# Fitting a nanobody to a helical face of an ArsR family regulator

This site on an ArsR family transcriptional regulator from Actinomycetes is mostly hydrocarbon. Leucine, isoleucine, valine and alanine line its helices and loops, with a few polar groups among them. A binder has to cover this greasy, uneven surface without crowding it.

Target sequence: MAPVADLHTVLQALADPVRLEMVRRLAAGGDGPVRCSALYDGVSKSTASHHFKTLREAGITRRSYVDGVVHHTLRRDELEEALPGVVTSIVTALD

Starting nanobody: QVQLVESGGGSVQAGGSLRLSCAASGVESIIFLMGWFRQAPGKQREFVAAILWDGDTTYYADSVKGRFTITRDNAKNTMYLQMDSLKPEDTAVYYCNAFAFDASRRFDFYWGQGTQVTVSS

Folding the sequences together gives this model.
């Protein structure tokens, strides 16, 4: 599992509208894993997969499997520890 | 579009001080983060400091902690970098950057053209 990236890398990962919406939906939910298909629309599955890879490599999300189905989780505590206020401020602006 | 203009660069002796400014124009909403990067000849651009829009949450590279202070004035959309106790290794082009919403509700990065800081021993 990749460490949380530096400030600029995390912000670059959040600069894409599809990735930003994925993170917004994760932030709006509880702390548990969220099914991959619930986190996007309007793009192909392969496009969404590339976006999730970008988020994972920046250390923003982690991937897991629940009953064989891909799920994603926002690494809230790790993000807040490494980059206080960054992800929370960005998500709040989307409301 | 957000446009960033740096000022305040120049030459000083080691131990001296400079204050950099970065003014943002074309802002339609909030600039969530403003910051500084620097690039010395032959090196990669490196992070120096950043400040969130709350004016209180700041980040500093270890190499500048205790010597540099970043502040911002949201009414003017202007950020400042007070650089004290300057060392020759601080010599670089300093770039202002901002992370902001555009009109299409997308975040984007904006960069200034850079300002030269030269510190002589």
């Amino acid at each position: 599992m990749a460490p949380v990236a530096d400030l600029h890398t995390v912000l670059q990962a959040l600069a894409d509208p599809v990735r930003l919406e994925m993170v917004r939906r994760l932030a709006a939910g509880g702390d548990g894993p969220v099914r991959c298909s619930a986190l996007y629309d309007g793009v192909s599955k392969s496009t969404a997969s590339h976006h999730f890879k970008t988020l994972r490599e920046a250390g923003i999300t982690r991937r897991s499997y629940v009953d064989g189905v891909v799920h994603h989780t926002l690494r809230r505590d790790e993000l807040e520890e490494a980059l206080p206020g960054v992800v929370t401020s960005i998500v709040t602006a989307l409301d | 579009q957000v446009q960033l203009v740096e000022s305040g660069g120049g030459s000083v002796q080691a131990g001296g001080s400079l204050r950099l400014s970065c003014a943002a124009s074309g802002v339609e909403s909030i600039i969530f983060l403003m910051g500084w990067f620097r690039q010395a000849p032959g090196k990669q651009r490196e992070f120096v400091a950043a400040i969130l829009w709350d004016g209180d949450t700041t980040y500093y590279a270890d190499s500048v902690k205790g010597r540099f202070t970043i502040t911002r004035d949201n009414a003017k959309n202007t950020m400042y970098l007070q650089m004290d106790s300057l060392k020759p290794e601080d010599t670089a082009v300093y770039y202002c950057n901002a992370f902001a919403f555009d009109a299409s509700r997308r975040f984007d990065f904006y960069w200034g053209q850079g300002t030269q800081v030269t510190v002589s021993s």

Residues are numbered sequentially along each chain, without an antibody numbering scheme. All structures and all shifts in binding come from computation, and none has been checked by measurement. Each mutant is compared with the parent sequence, the best design up to that point.

## 1. F107L

Binder F107, in CDR3, rests on target L20 and I90. With leucine there, the mutant ranks higher and becomes the parent sequence. L107 keeps only the L20 contact, while binder F32 now reaches target I90. The smaller side chain may let neighbouring residues settle closer.

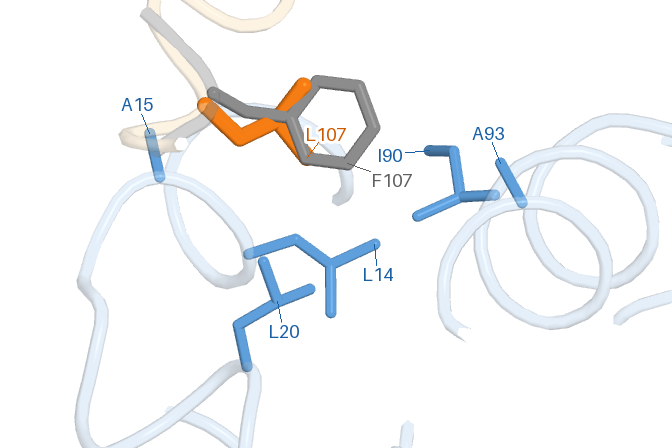
F107L beside target L20 and I90, with the old side chain gray, the new one orange and target residues blue. Here and below, any dashes link polar atoms that lie close in one sampled model; a bond that most other predictions lack is treated as absent in the text.

## 2. F32V, L33Y and F99Y

Binder F32 covers target S89, I90 and A93; L33 covers L7 and L11; and F99 covers L11, A15 and I90. Changing all three brings a large predicted loss. V32 hardly reaches the target and Y33 loses L7, although Y99 hydrogen-bonds to the backbone of target L14 and A15. Weaker CDR1 packing is a plausible cause, but this mutant cannot separate the changes.

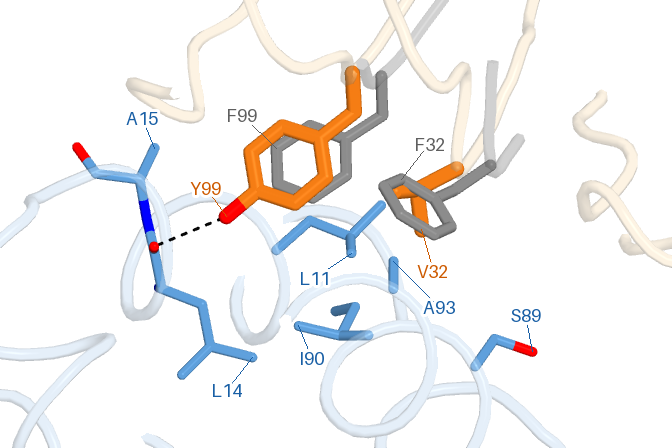
F99Y and F32V with target L11, L14, A15, S89, I90 and A93.

## 3. T57I

In CDR2, binder T57 only grazes target P84. Predicted affinity rises with isoleucine, and the change is kept. I57 lies against the proline ring, which probably suits a longer, fully nonpolar side chain better than threonine.

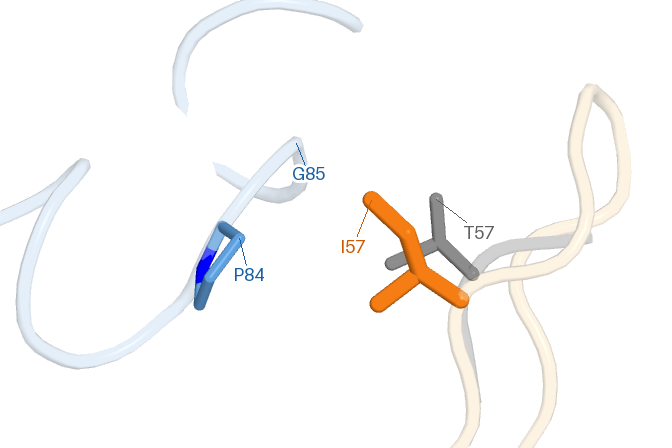
T57I next to target P84 and G85.

## 4. Y59P

Binder Y59 touches target L7, L83, P84 and V86 and hydrogen-bonds to the P84 backbone. The proline mutant is predicted to bind far worse. P59 makes no lasting contact, and binder L52 loses target G85. Proline offers neither the reach nor the hydroxyl, and it may also distort the strand.

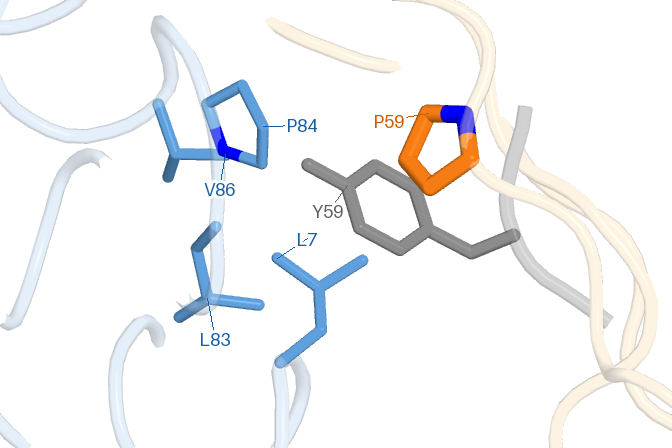
Y59P with target L7, L83, P84 and V86.

## 5. L107F

This change restores phenylalanine in place of binder L107, which sits on target L20. The mutant ranks much lower. F107 touches target L20, I90 and L94, but framework residue F47 loses target L7. The ring may gain its extra contacts by shifting the binder at the other end of the site.

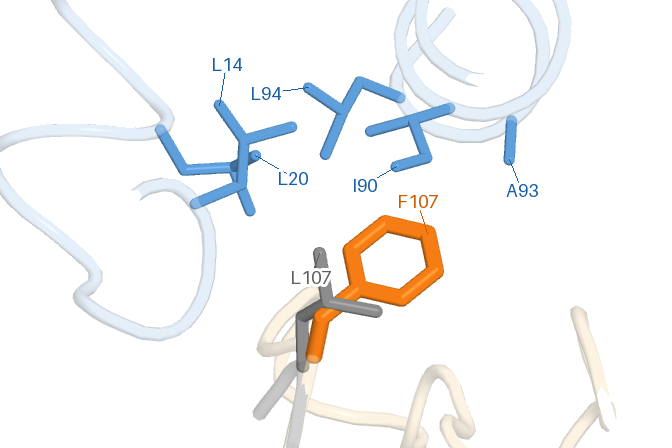
L107F among target L14, L20, I90, A93 and L94.

## 6. F101L

Binder F101, in CDR3, lies against target L20 and L94. Leucine gives a predicted gain and enters the parent sequence. L101 only brushes those residues, while binder L33 picks up target V86. Removing bulk may ease the overall fit, though the local contacts do not explain the gain.

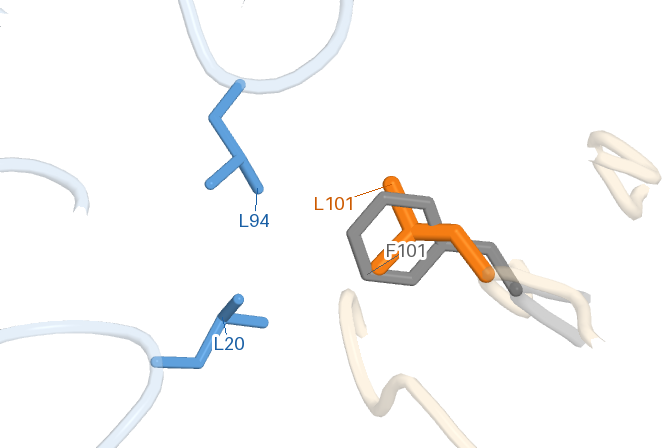
F101L near target L20 and L94.

## 7. F99Y

Binder F99, which contacts target L11, A15 and I90, now becomes tyrosine on its own. Predicted affinity is essentially unchanged, so phenylalanine stays. Y99 keeps L11 and I90 and hydrogen-bonds to the L11 backbone, but it loses A15, and binder L33 loses target V86. This tolerance suggests that the CDR1 changes drove the loss in mutant 2, although the parent sequence differed then.

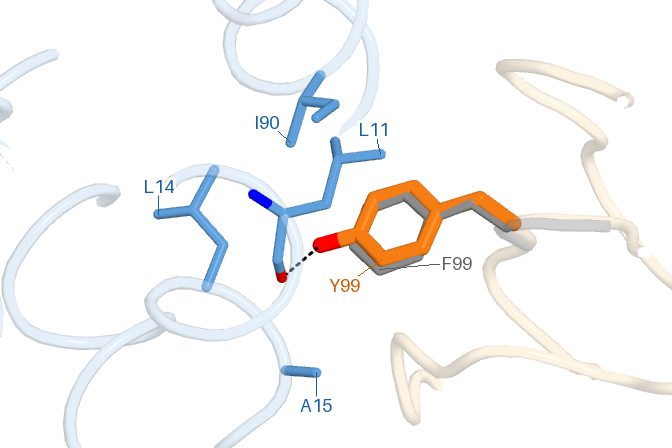
F99Y with target L11, L14, A15 and I90.

## 8. L52K

Binder L52 in CDR2 meets target G85 and V86. The lysine mutant ranks about level and is not adopted. K52 lies along target P84, G85 and V86, so its carbon chain can apparently stand in for leucine. Binder Y59 loses its hydrogen bond and, like L33, its hold on V86, which may offset any benefit.

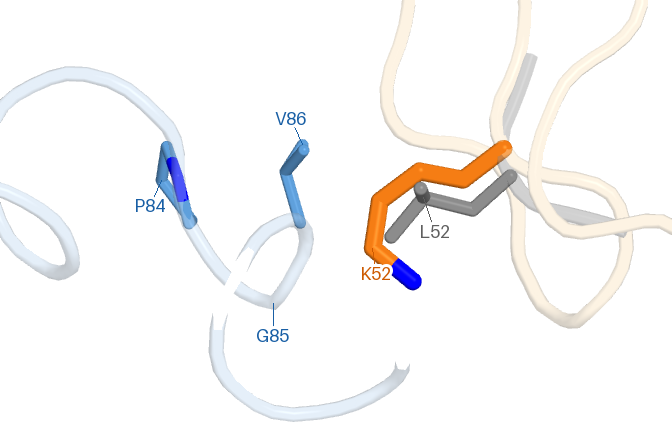
L52K alongside target P84, G85 and V86.

## 9. L107Y

In the current parent sequence, binder L107 touches target L14 and L20. With tyrosine, predicted affinity falls steeply. Y107 contacts L20 and I90 and hydrogen-bonds to the I90 backbone, but gives up L14. As with phenylalanine, an aromatic ring seems to fit poorly here, even with an added hydrogen bond.

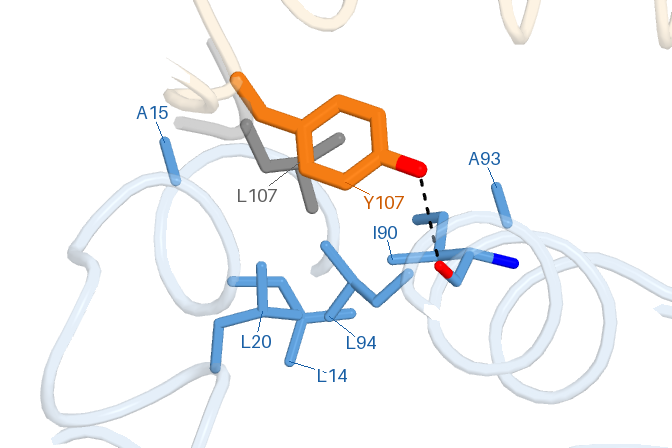
L107Y with target L14, L20, I90 and L94.

## 10. A50L

Binder A50, in CDR2, makes only glancing contact with target L7. Replacing it with leucine causes a large predicted loss. L50 does reach L7, but binder L33 loses target L7 and V86, and F109 loses target H8. The added bulk probably displaces neighbours that already fill this space.

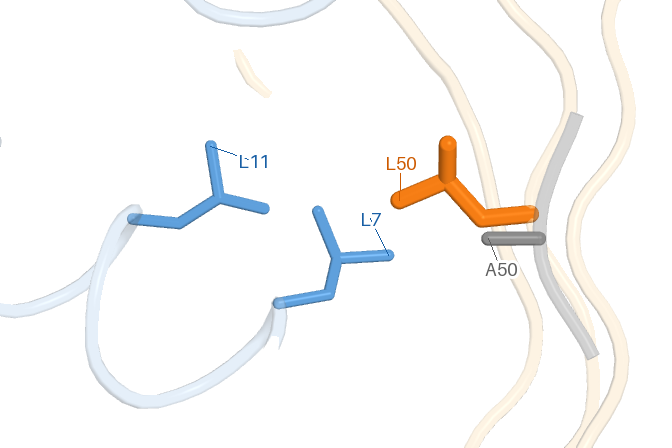
A50L near target L7 and L11.

## 11. Y59L

Leucine replaces binder Y59, which spans target L7, L83, P84 and V86. This mutant ranks far lower. L59 retains only L83 and cannot hydrogen-bond to the P84 backbone. Hydrophobicity alone appears insufficient, and since mutant 8 loses that bond at no net cost, the ring's reach may matter more.

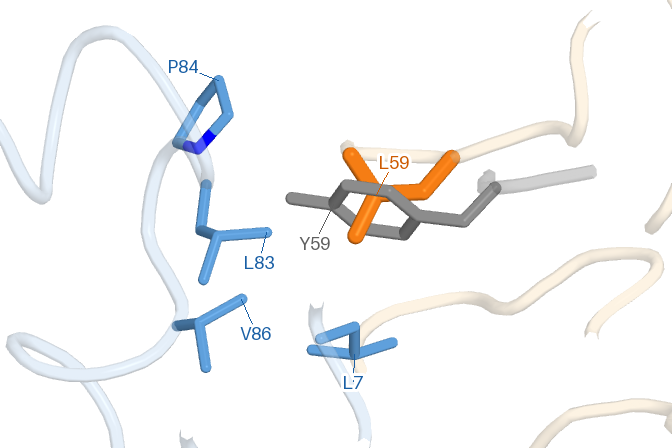
Y59L with target L7, L83, P84 and V86.

## 12. L33W

Binder L33 in CDR1 nestles against target L7, L11 and V86. Tryptophan here is predicted to bind much worse. W33 merely skims target L11 and S89, while binder L52 loses V86 and L107 loses L14. The indole is probably too large for the space leucine occupies.

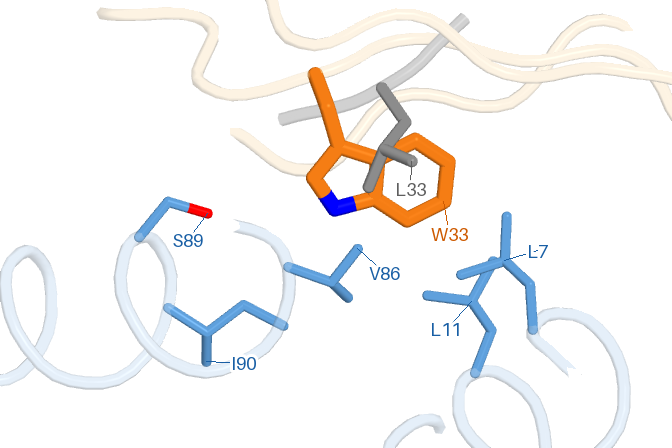
L33W among target L7, L11, V86, S89 and I90.

## 13. R105Y

Binder R105, in CDR3, lightly touches target L20, A93 and L94. Tyrosine leaves the ranking about where it was, and arginine is retained. Y105 only grazes L20, so neither side chain seems to contribute much in this parent sequence.

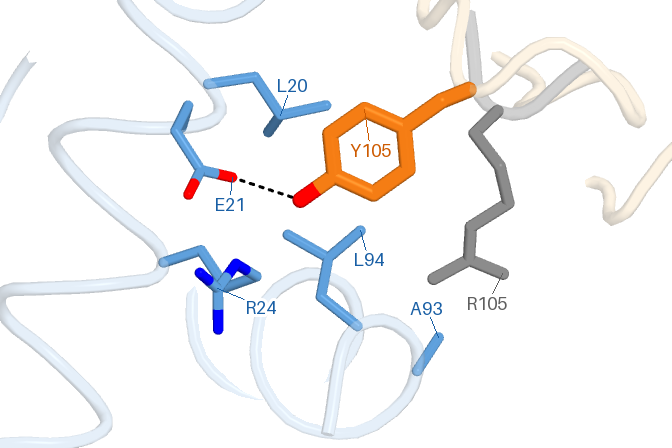
R105Y near target L20, R24, A93 and L94.

## 14. F32I, D56G and F109E

Binder F32 contacts target S89, I90 and A93, D56 has no persistent partner, and F109 rests on target H8, L11 and Q12. With the three changes together, predicted affinity increases, and all are carried forward.

I32 keeps I90, G56 stays clear of the target, and E109 hydrogen-bonds to H8 and Q12. Binder F99 shifts from target I90 toward H8 and Q12, and L101 reaches A93. A carboxylate is a natural partner for histidine and glutamine, but the gain cannot be assigned to any one change.

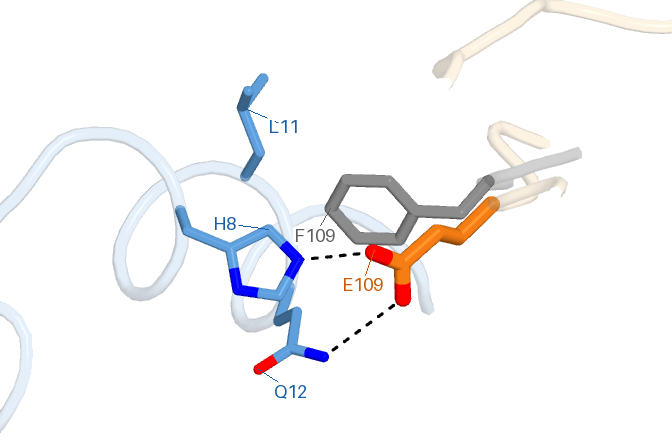
F109E with target H8, L11 and Q12.

## 15. L33F

Binder L33, now touching target L7 and L11, becomes phenylalanine. Predicted affinity decreases. F33 keeps both contacts and adds V86, yet binder I32 loses target I90 and I57 loses P84. Even this smaller ring seems to push its neighbours off the target.

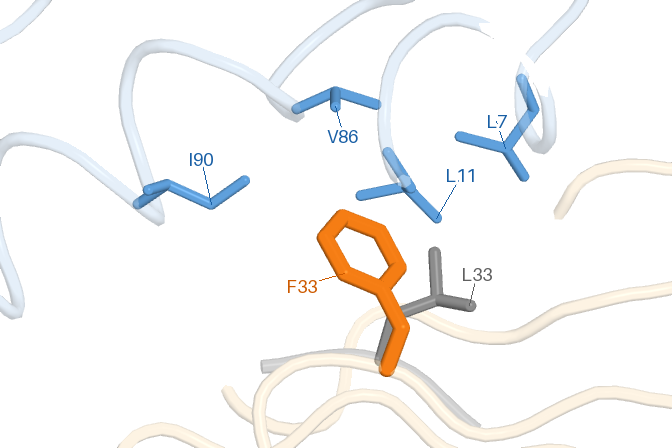
L33F with target L7, L11, V86 and I90.

## 16. A50N, L52P and F99N

Binder A50 sits at the edge of target L7, L52 touches G85 and S89, and F99 covers H8, L11, Q12 and A15. The triple mutant ranks much lower. The nanobody is modelled in a different pose, with N50 making no stable contact, P52 on target G32, and N99 hydrogen-bonded to the backbone of target A28. Losing two hydrophobic side chains may undo the original fit, though the individual effects are unknown.

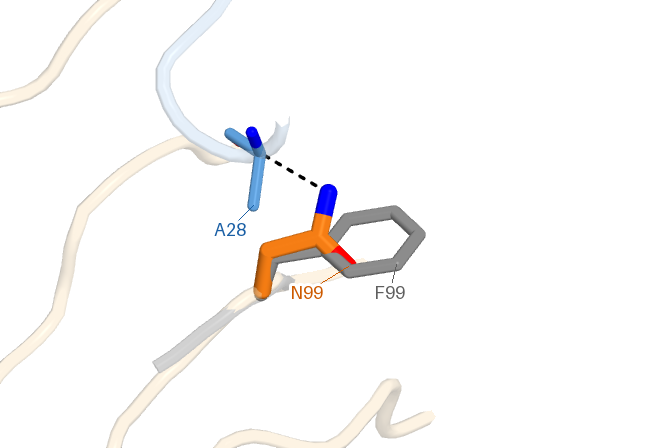
F99N near target A28, with the old binder laid onto the new pose.

## 17. L107R

Binder L107 now lies against target L14 and A15. Arginine produces a large predicted loss. R107 keeps only A15, binder I32 loses target I90, and F99 slides from target H8 and Q12 back to I90. A long, charged side chain probably suits this nonpolar spot poorly.

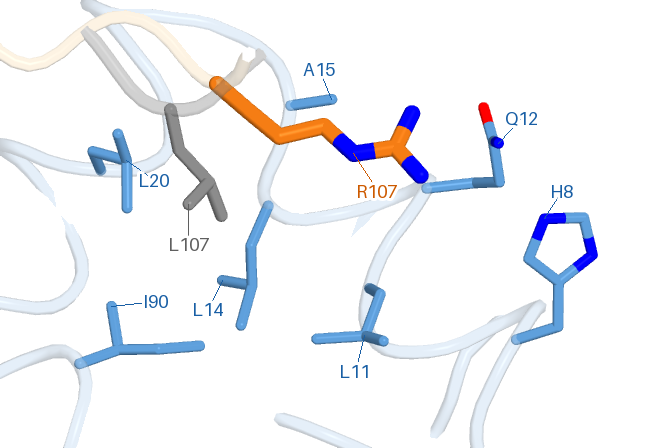
L107R with target H8, Q12, L14, A15 and I90.

## The resulting design

Mutant 14 is the best overall. It carries F32I, D56G, T57I, F101L, F107L and F109E, ranks far higher than the starting nanobody, and has a confidently predicted interface.

Final sequence: QVQLVESGGGSVQAGGSLRLSCAASGVESIIILMGWFRQAPGKQREFVAAILWDGGITYYADSVKGRFTITRDNAKNTMYLQMDSLKPEDTAVYYCNAFALDASRRLDEYWGQGTQVTVSS

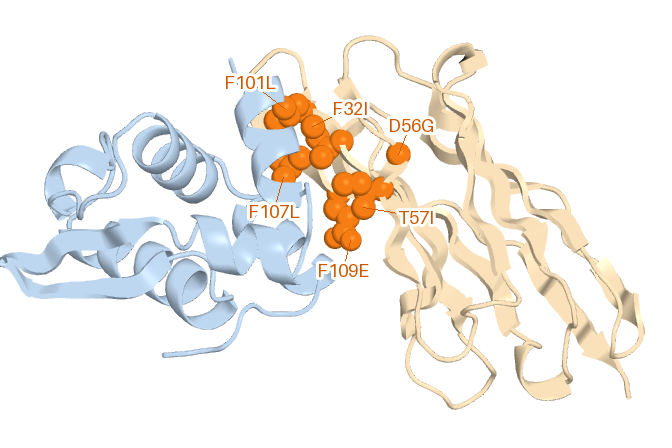
The whole final complex, with the target pale blue, the binder pale orange and the side chains that differ from the start as orange spheres.

## What this target wants

The predictions favor medium-sized aliphatic side chains over much of this surface: binder L33 on target L7 and L11, L107 on L14 and A15, L101 by A93 and L94, and I57 on P84. They favor tyrosine at binder position 59, spanning target L7 and V86 and bonding to the P84 backbone. Position 99 accepts either phenylalanine or tyrosine against target L11, while framework F37 and F47 cover target H8 and L7 in the final model.

Glutamate at binder 109, facing target H8 and Q12, and isoleucine at 32, on I90, are favored only as part of a combined change. Positions 52 and 105 each tolerate the single substitution tried alone.

The predictions disfavor aromatic rings at binder 33 and 107, arginine at 107, added bulk at 50, and shorter side chains at 59. A larger residue that gains contacts of its own often costs its neighbours theirs, so each change is best judged across the whole interface.